# Side-chain edits in a minibinder against a bacterial purine nucleoside permease

The binder covered a surface of helices and loops on a bacterial purine nucleoside permease, where exposed aromatic and aliphatic side chains lay among amide and acidic groups. All structures and effects reported here were computed by a predictive model, not measured.

Target sequence: MSVLSDKVDAPPPQPPHRLLGRKGKRLARAVAVGALLAAGVGASTQPGAQLAPESHARKVKVLIISMFAPEAQPWIDKLGLTQDVPVPGLSIDYPNVHCNASDVCQLTTGMGKANAASSVSALIYSGKFDLQRTYFLVAGIAGIDPSQGTLGSAAWARFLVDSDIAWEIDAREVPASWPNGFIGINTQGPGQKPPLDYKTEVFRVNEALLQKALALSKGAVLDDNATARAYRANYPSAPANQPPSVVQCDTAAGNTYWHGAKLGEREAAWVKLLTDGQGTYCTTQQEDNATFEALTRGAKAGLLDLQRVAVLRTASNFDRPYPGQTPYDSLVNSNSGGFVPSLNNLYLAGGPLVNEIVTRWSVWKHGVPSP

Starting binder, 69 residues: SSDPLQRLLEELQELSAKNPKYKGMFSFQFFIMFDRFYVEYQRKKKKKGDDDDDVEDMVEAFLKFYEKR

Modelled complex:
């Protein structure tokens, strides 16, 4: 088999792309059109460069971040968010950002970490929004620890803790002294804090904004109903068997929808461990660390202010059964009555902060006001 | 509640509480199923240009959707 004659004597690779006469004009026109389209992408792709909003980008005072349609609709309806802005890269189920004339916008990401990170990132880099002064309200439903709250309770997070980034051995295959098989990456066992090398395991909300959110919502009359009252009465202790309230406590994010007292105790220990005892687990949800990471990247790119993020979760359900109820029945068969109140309470607890920011924008545009 | 979504959810919750046929309808499976239904219902309503939210029609439409699973 001879390879010498084909390689050495091969004709020149191709005739050069020469611009010849009138055919060259047609080729030049196609290239010019392509270059104009490429120029529209801007400098956002340059290494190390800070980004800036495009000159026609819509200003946003508050962006409300919802994860599915029931969380979104009350904001759309009550705030009159009738101005639809299509954004490439959003979910096919939620392809538009919804805005009003007061510069309040709402995004629905889809459920789970992948959807949340993808849609928030698409919004940030779309070139359609000026987010430099924007306040972000993450407002979704969650499961709640009955020792920390009840159906319809509104929890403002200080800490967001990822519960997926761990090593796991089946609990049936670990030493009998271990409470479960969930340990920190690069650790030797339970109770050892991991080095947090993924850089998304723990986030902390701006304390000043958190305190404003708590103060503005503490007087809210939260929604409740007879089904929720009857269901929570099966729990033996406060706060679970009491009416919903606004609380400060912290949130765990995981794609896996877990349920039960043993897994809830695991989550409480995990949040405490990763926050050096400063965080108190109360809510479980599937998105917030991914949303916050997308916002962190936008902030590092110069496109938004990470000090302007608040995280609200309202309880649609408990994270565990009441005494005598199986985890299966709690998860699969129960109607707690918490779903409707939790949706209403996003607006009832979160709305005061949104209204405050908008009506006092001359102050809030400069940053979170003093107490 | 005057909010059509709120009234729809309240009606479905009441139905789940009263009718054994719909026991467990407000479990975790409901959240995913309701989201799927609601997105499609609103998309079809928007295409027709219909601003009117008849909660009774929405309940009937959801129950047909739910019963097909």
């Amino acid at each position: 088999m001879s390879v010498l004659s084909d390689k050495v004597d091969a004709p020149p690779p191709q005739p050069p792309h020469r611009l010849l006469g009138r055919k060259g004009k047609r080729l030049a026109r196609a290239v010019a059109v392509g270059a104009l389209l490429a120029a529209g992408v801007g400098a956002s792709t340059q290494p190390g460069a800070q980004l800036a909003p495009e000159s026609h980008a819509r200003k946003v005072k508050v962006l409300i971040i919802s994860m599915f349609a029931p969380e979104a609709q009350p904001w759309i309806d009550k705030l009159g968010l009738t101005q639809d802005v299509p954004v490439p890269g959003l979910s096919i189920d939620y392809p538009n950002v919804h805005c009003n004339a007061s510069d309040v916008c709402q995004l629905t990401t889809g459920m789970g970490k992948a959807n949340a990170a993808s849609s928030v990132s698409a919004l940030i880099y779309s070139g359609k929004f000026d987010l430099q002064r924007t306040y972000f309200l993450v407002a979704g439903i969650a499961g709640i620890d009955p020792s920390q709250g009840t159906l319809g309770s509104a929890a403002w997070a200080r800490f967001l803790v990822d519960s997926d980034i761990a090593w796991e051995i089946d609990a049936r295959e670990v030493p009998a002294s271990w409470p479960n098989g969930f340990i920190g990456i690069n650790t030797q066992g339970p109770g050892q804090k991991p080095p947090l090398d993924y850089k998304t395991e723990v986030f902390r909300v701006n304390e000043a904004l958190l305190q404003k959110a708590l103060a503005l919502s503490k007087g809210a009359v939260l929604d409740d109903n007879a089904t929720a009252r009857a269901y929570r009465a099966n729990y033996p202790s406060a706060p679970a068997n009491q009416p919903p309230s606004v609380v400060q406590c912290d949130t765990a994010a995981g794609n896996t929808y877990w349920h039960g007292a043993k897994l809830g105790e695991r989550e409480a220990a995990w949040v405490k461990l990763l926050t050096d005892g400063q965080g108190t687990y109360c809510t479980t949800q599937q998105e917030d660390n991914a949303t916050f990471e997308a916002l962190t990247r936008g902030a590092k790119a110069g496109l938004l202010d990470l000090q302007r993020v608040a995280v609200l979760r309202t309880a649609s359900n408990f994270d565990r059964p009441y005494p005598g109820q199986t985890p299966y029945d709690s998860l699969v068969n129960s109607n707690s009555g918490g779903f409707v109140p939790s949706l209403n309470n996003l607006y009832l607890a979160g709305g005061p902060l949104v209204n405050e920011i908008v009506t006092r924008w001359s102050v809030w545009k400069h940053g979170v006001p003093s107490p | 509640s005057s909010d059509p979504l709120q009234r729809l959810l309240e009606e479905l919750q009441e139905l789940s509480a009263k009718n054994p046929k719909y026991k467990g309808m407000f479990s975790f499976q409901f959240f995913i199923m309701f989201d799927r239904f609601y997105v499609e219902y609103q998309r079809k309503k928007k295409k027709k240009g219909d601003d009117d939210d008849d909660v009774e029609d929405m309940v009937e439409a959801f129950l047909k959707f739910y019963e097909k699973r």

In the starting model, binder Leu9 in helix 1, Phe26 in the following loop, and Phe30 and Phe31 in helix 2 gathered around target Phe339. Binder Phe28 rested against target Tyr257. Further along helix 2, Asp35 hydrogen-bonded to the target's Ala69 backbone and Tyr94, and binder Arg36 formed a salt bridge with target Asp93. Each mutant was made from the best design so far and compared with it.

## p.Glu10Gln/p.Phe30Met/p.Arg36Ser/p.Lys46Arg

The predicted verdict on this four-edit mutant was strongly destabilizing for binding, and it was discarded. Binder Glu10 had only grazed target Val340, and binder Phe30 had leaned on target Phe339. Binder Arg36 and Lys46 had formed salt bridges with target Asp93 and Asp84, respectively. Arginine preserves the charge at position 46, whereas serine removes it at 36, a plausible cost. The mutant could not be placed reliably, so its contacts were unknown.

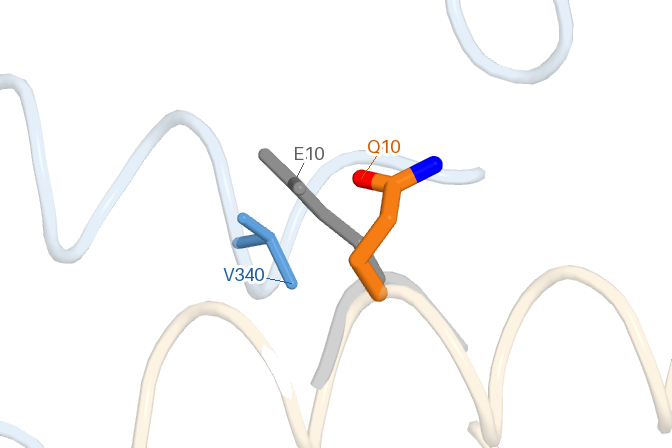
Binder edit p.Glu10Gln near target Val340, with the old side chain in gray, the new one in orange and the target residue in blue. Each close-up shows one of several predicted models, with close polar atoms joined by dashes; the text counts only contacts that most of the models share.

## p.Gln13Ser/p.Ser27Met/p.Phe34Leu/p.Gln42Val

Binding was modelled for these four edits, and the result was a loss relative to the starting design, which was retained. In the binder loop, Met27 touched target Val332 and Asn333 but lacked the hydrogen bond that serine had made to the Val332 backbone. Binder Leu34 scarcely reached target Pro70, where phenylalanine had packed, and the faint contacts at binder positions 13 and 42 disappeared. Binder Phe26 and Phe30 also came away from target Phe339, so several small losses may have added up.

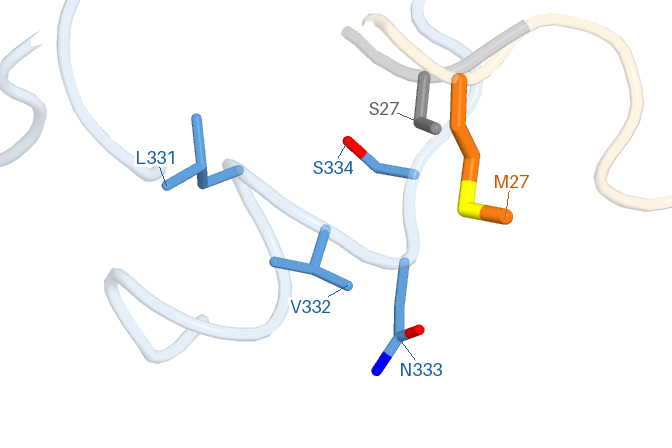
Binder edit p.Ser27Met beside target Leu331, Val332, Asn333 and Ser334.

## p.Phe26Trp

By the model's reckoning, the p.Phe26Trp mutant bound about as well as the starting design, and it was not adopted. Like phenylalanine, tryptophan in this loop position lay against target Asn335 and Phe339, although the binder's Ser27 hydrogen bond and Lys46 salt bridge were lost. The site appeared to accept a larger ring without rewarding it.

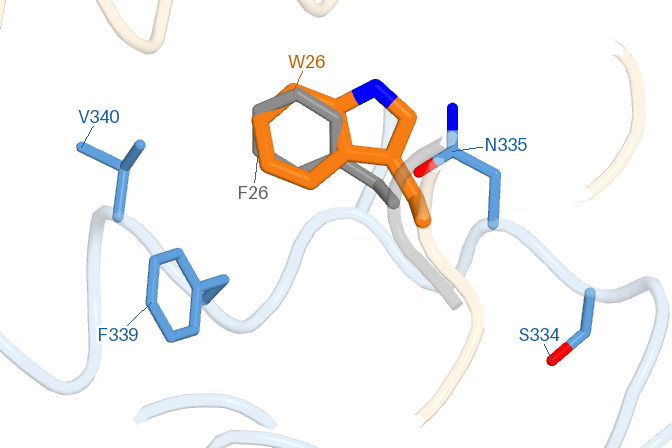
Binder edit p.Phe26Trp with target Ser334, Asn335, Phe339 and Val340.

## p.Leu9Glu/p.Phe28Leu/p.Arg36Pro/p.Tyr38Gln

This combination was predicted to be severely destabilizing for binding and was dropped. Binder Leu9 had packed against target Phe339 and Val340, while binder Phe28, Arg36 and Tyr38 had engaged target Tyr257, Asp93 and Gln73, respectively. No dependable arrangement emerged for the mutant. Likely liabilities included a carboxylate facing a hydrophobic patch and a proline that removed a positive charge and could distort the middle of helix 2.

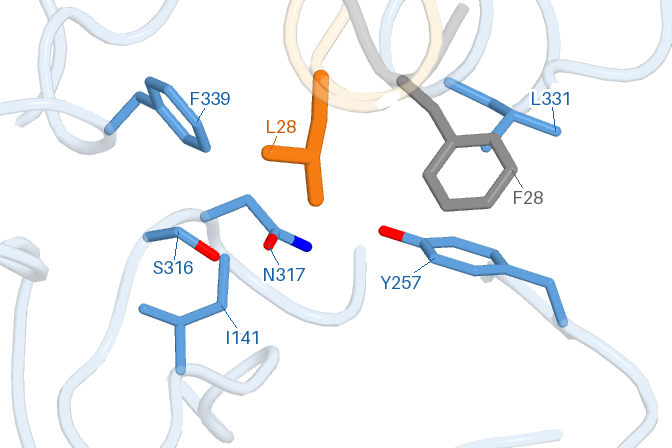
Binder edit p.Phe28Leu with target residues including Tyr257, Asn317 and Leu331.

## p.Phe30Met

For p.Phe30Met alone, computed binding showed a gain over the starting design, and this mutant became the best design so far. The contacts did not readily explain it: phenylalanine in helix 2 had touched target Phe339, whereas methionine had no lasting partner on the target. Binder Ser2 and the Asp3 backbone gained hydrogen bonds to target Asp77, but binder Leu9, Ser27 and Phe34 each lost some packing. The result suggested that the first mutant's large loss involved its other edits.

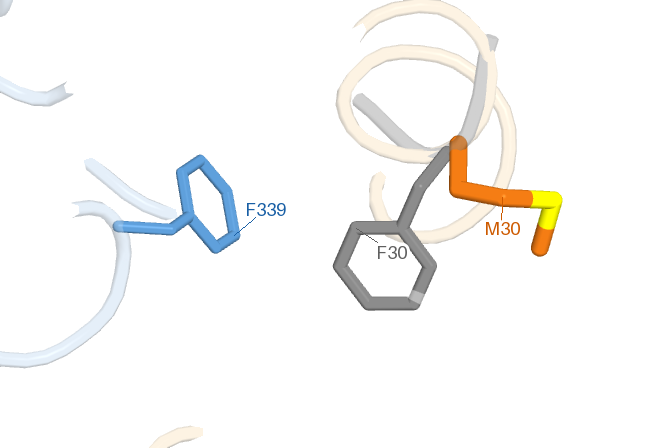
Binder edit p.Phe30Met beside target Phe339.

## p.Pro4Ala/p.Ile32Val

The model rated p.Pro4Ala/p.Ile32Val a weaker binder than the best design so far, and neither edit was kept. Binder position 4, at the start of helix 1, made no persistent target contact with either side chain, and Val32 met target Met111 as isoleucine had. Some contacts with target Gln73 and Asp77 shifted from binder Asp3 to Ser2, hinting that proline had helped to orient the amino terminus.

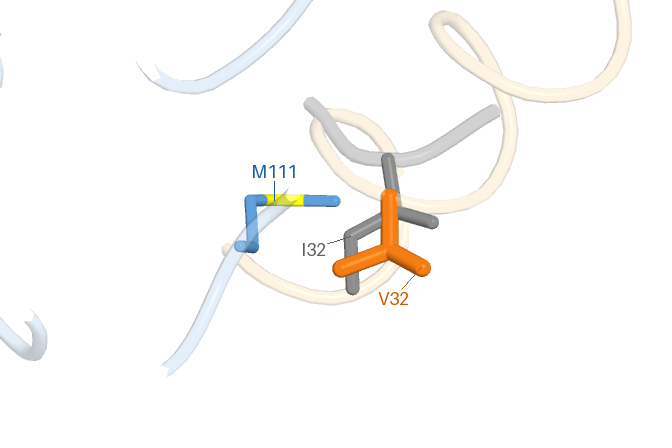
Binder edit p.Ile32Val beside target Met111.

## p.Asp3Ile/p.Leu5Phe/p.Glu10Asp/p.Arg36Met

The computed verdict on these edits was strongly destabilizing for binding, and they were set aside. Binder Met36 made neither the salt bridge to target Asp93 nor the hydrogen bond to target Tyr94 that arginine had provided. Binder Ile3 traded hydrogen bonds for packing against target Asp77 and Lys78. Binder Phe5 kept target Gln73 but lost Ala69 and Pro70, while binder position 10 remained marginal. The missing polar bonds offered a reasonable explanation, though no edit was isolated.

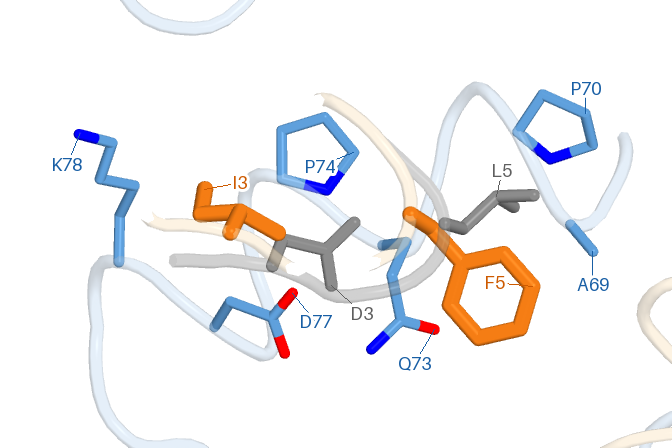
Binder edits p.Asp3Ile/p.Leu5Phe with target Ala69, Pro70, Gln73, Pro74, Asp77 and Lys78.

## p.Asp3Gly/p.Gln6Ile/p.Ala17Asp/p.Tyr38Trp

When binding was modelled for this mutant, the result was a gain over the best design so far, and all four edits were carried forward alongside Met30. In helix 1, Ile6 exchanged a hydrogen bond to target Asn344 for packing against target Pro74, Leu343 and Asn344, a largely nonpolar patch suited to a branched hydrocarbon. Binder Asp17 hydrogen-bonded to target Thr227 and Asn335, which alanine's methyl group could not do.

Binder Trp38 kept tyrosine's hydrogen bond to target Gln73 and also reached target Ala69. Binder Gly3 gave up hydrogen bonds but removed a negative charge from beside target Asp77. Any of these changes could have contributed.

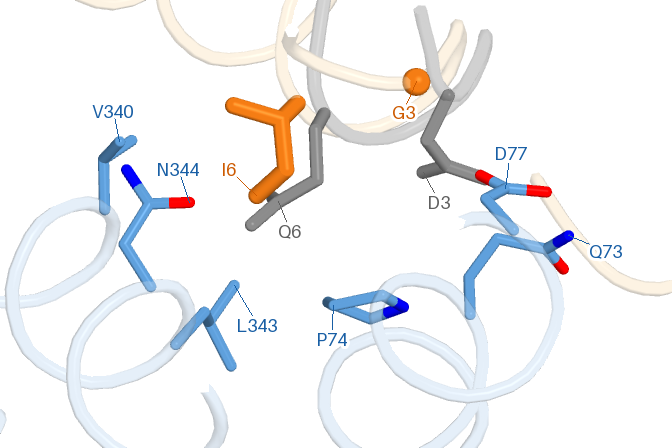
Binder edits p.Asp3Gly/p.Gln6Ile with target residues including Pro74, Asp77, Leu343 and Asn344.

## p.Ile6Glu/p.Phe31Tyr/p.Phe34Leu/p.Arg36Tyr

By the model's estimate, this mutant was a far weaker binder than the best design so far, and it was rejected. Its position on the target was too uncertain to assign contacts. The edits put a charge where binder Ile6 had met target Pro74 and Leu343, and added a hydroxyl where binder Phe31 had sat among target Phe68, Ile141, Ser316 and Phe339. They also removed the binder's Phe34 ring from target Phe339 and its Arg36 charge from target Asp93. Both nonpolar packing and charge pairing may have suffered.

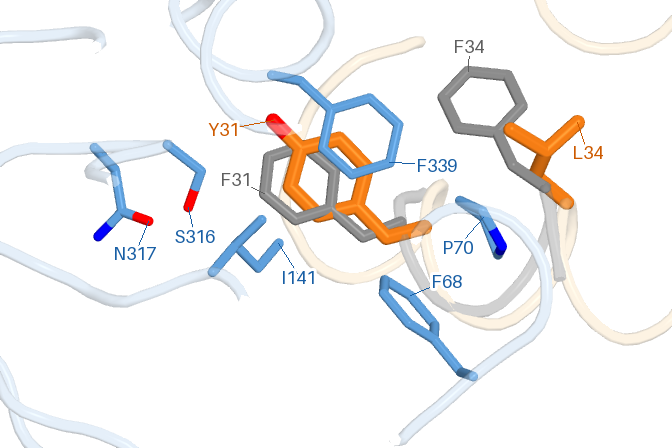
Binder edits p.Phe31Tyr/p.Phe34Leu with target residues including Phe68, Pro70, Ile141 and Phe339.

## p.Phe28Leu/p.Phe31Met/p.Asp35Tyr/p.Val39Asn

The prediction for this set was heavily destabilizing for binding, and it was not retained. Binder Leu28 still touched target Tyr257, but binder Met31 kept only target Phe339 among its former partners. Binder Tyr35 hydrogen-bonded to target Asp93 in place of the Ala69 backbone and Tyr94, and binder Asn39 merely brushed target Asp93 and Tyr94, where valine had packed. A compact carboxylate may fit position 35 better than a bulky ring, although the accompanying edits confounded the comparison.

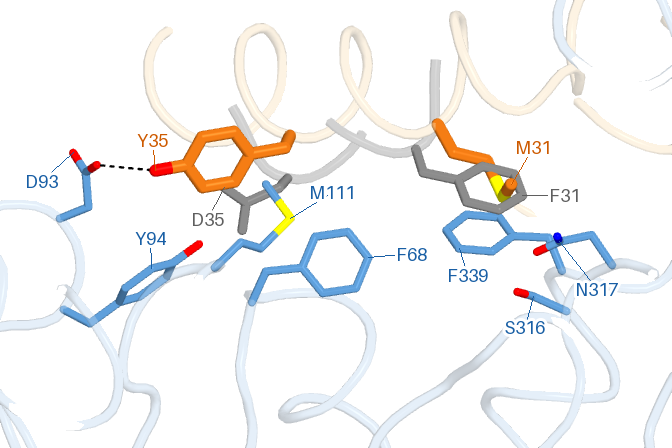
Binder edits p.Phe31Met/p.Asp35Tyr with target residues including Phe68, Asp93, Tyr94, Met111 and Phe339.

## p.Lys23Ala

Predicted binding for p.Lys23Ala was roughly at parity with the best design so far, and lysine was retained. Either residue in this binder loop position only skimmed target Asn335, so the long, charged side chain seemed to add little at the interface.

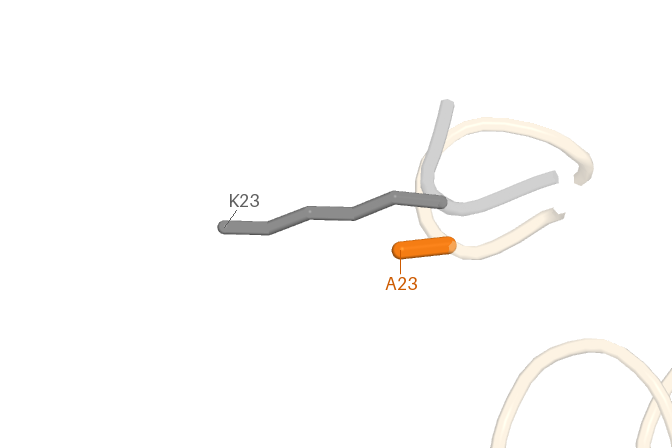
Binder edit p.Lys23Ala, with no target residue near enough to be drawn.

## p.Gln29Arg/p.Phe31Pro

The model judged p.Gln29Arg/p.Phe31Pro a stronger binder than the best design so far, and both edits were adopted. Binder position 29 had no stable target contact before or after. Binder Pro31 kept target Phe68 and Phe339 but relinquished Ile141 and Ser316. Nearby, binder Phe28 gained packing against target His259 and Asn317, as did binder Ser27 against target Val332. Binder Phe34 left target Phe339, and binder Trp38 lost its hydrogen bond.

Proline is often tolerated in the first turn of a helix, and here its small, rigid ring may have let the preceding loop settle closer to the target. A contribution from Arg29 could not be excluded.

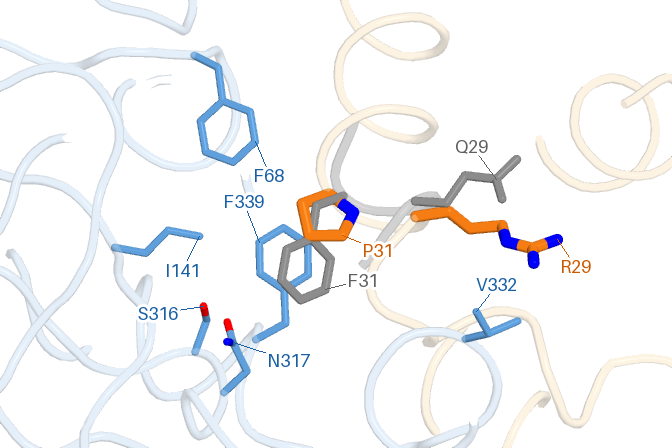
Binder edits p.Gln29Arg/p.Phe31Pro with target Phe68, Ile141, Ser316, Asn317, Val332 and Phe339.

## p.Ile32Val

On its own, p.Ile32Val was predicted to be about neutral for binding, and isoleucine stayed. Both side chains packed from helix 2 against target Met111, which binder Asp35 now also touched. This pointed toward p.Pro4Ala as the source of the earlier paired loss, although the surrounding design had since changed.

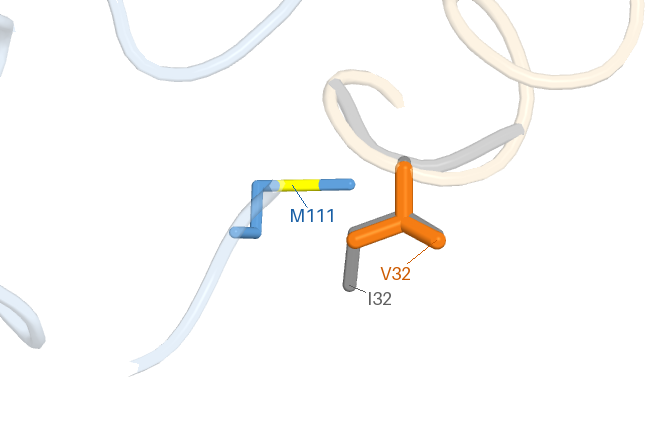
Binder edit p.Ile32Val next to target Met111.

## p.Phe26Pro/p.Ser27Asn/p.Phe28Asn/p.Phe34Trp

Modelled binding for this mutant showed a large loss relative to the best design so far, and the edits were discarded. Binder Phe28 had nestled among target Tyr257, His259, Asn317, Ser330 and Leu331, with a backbone-to-backbone hydrogen bond to the last. Asparagine instead hydrogen-bonded to target Ser316 and Asn317. Binder Asn27 lost serine's hold on target Val332, while binder Pro26 and Trp34 both lay against target Phe339. The new polar bonds apparently could not make up for the loop's former fit.

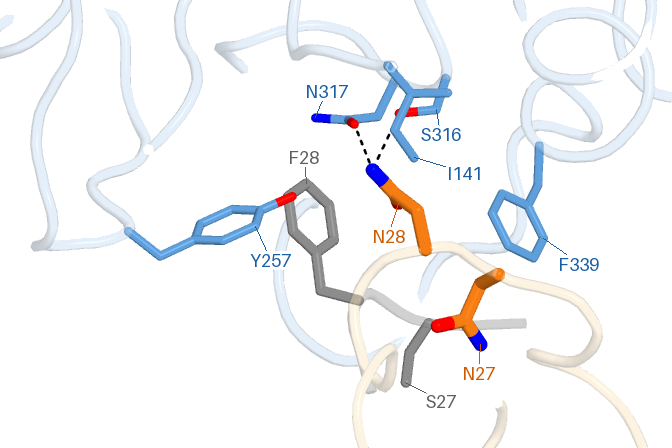
Binder edits p.Ser27Asn/p.Phe28Asn near target Tyr257, Ser316, Asn317 and Phe339, with the old binder superimposed on the new pose.

## p.Ile6Val/p.Leu9Lys/p.Phe26Arg/p.Arg29Pro

By the model's reckoning, this mutant bound far more weakly than the best design so far, and it was not kept. No trustworthy bound structure was obtained. Binder Leu9 and Phe26 had both covered target Phe339, so placing two charged side chains there was a plausible cause. Valine also shortened the binder side chain facing target Pro74 and Leu343, and proline may have constrained the backbone at binder position 29, which had lacked steady contacts.

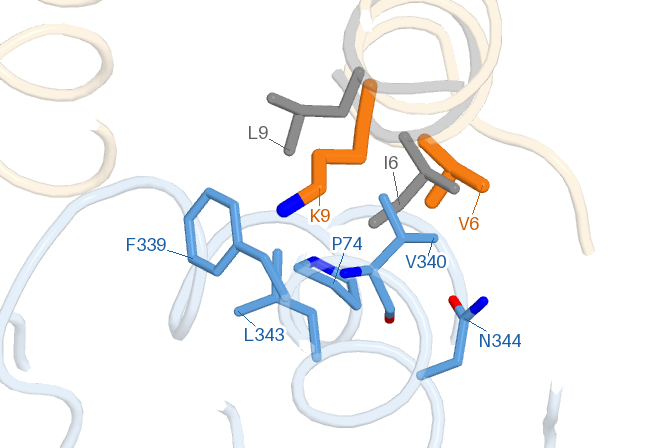
Binder edits p.Ile6Val/p.Leu9Lys near target Pro74, Phe339, Val340, Leu343 and Asn344, with the mutant superimposed on the earlier design's pose.

## p.Pro31Gln

The predicted verdict on p.Pro31Gln was destabilizing for binding, and proline was retained. Glutamine, early in helix 2, kept contact with target Phe339 but lost Phe68. Binder Ser27 no longer packed against target Val332, and binder Phe28 lost target His259 and Ser330. This single edit supported the inference that proline helped to seat the neighbouring loop.

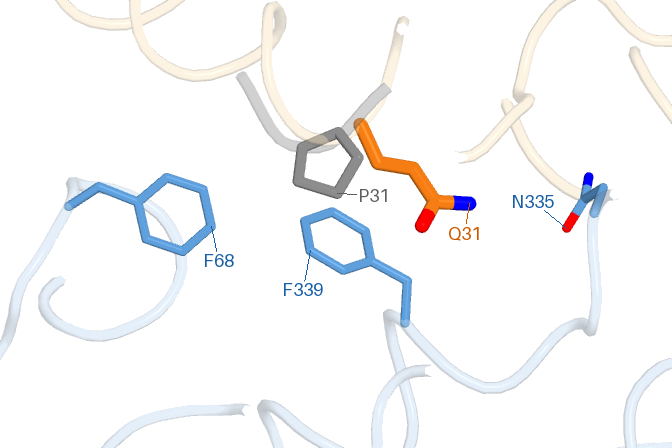
Binder edit p.Pro31Gln with target Phe68, Asn335 and Phe339.

## p.Asp3Gly/p.Gln6Ile/p.Ala17Asp/p.Gln29Arg/p.Phe30Met/p.Phe31Pro/p.Tyr38Trp

The best design overall carried these seven edits. It was predicted to bind far better than the starting design, and its interface was modelled with confidence.

Final sequence: SSGPLIRLLEELQELSDKNPKYKGMFSFRMPIMFDRFWVEYQRKKKKKGDDDDDVEDMVEAFLKFYEKR

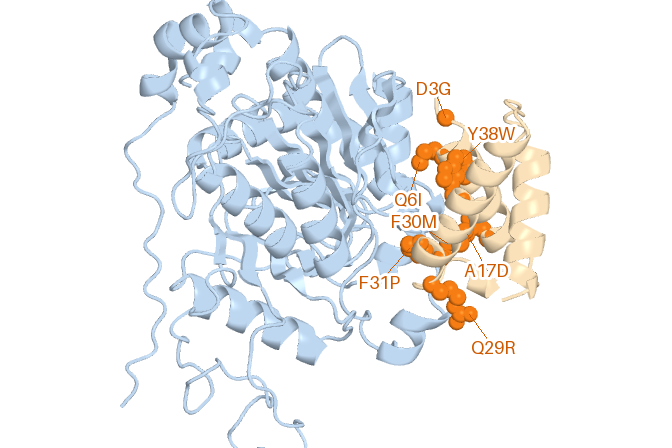
The whole final complex, with the target in pale blue, the binder in pale orange and side chains that differ from the start as orange spheres.

The predictions favored a nonpolar centre: binder Leu9, an aromatic residue at 26 and a compact proline at 31 around target Phe339, extended by binder Ile6 against target Pro74 and Leu343. In the binder loop, they favored a small hydrogen-bonding serine at 27 and a phenylalanine at 28 beside target Tyr257 and His259. Methionine was preferred to phenylalanine at binder position 30, for unclear reasons, while positions 23 and 32 tolerated smaller side chains.

Around this centre, the favored design paired binder Asp17 with target Thr227 and Asn335, binder Asp35 with the target's Ala69 backbone and Tyr94, and binder Arg36 with target Asp93. Binder Phe34 and Trp38 covered target Pro70 and Ala69. The predictions argued against charges at binder positions 6, 9 and 26, and against replacing Ser27, Phe28, Phe34, Asp35 or Arg36, although these warnings all came from combined edits. Glutamine in place of binder Pro31 was disfavored on its own.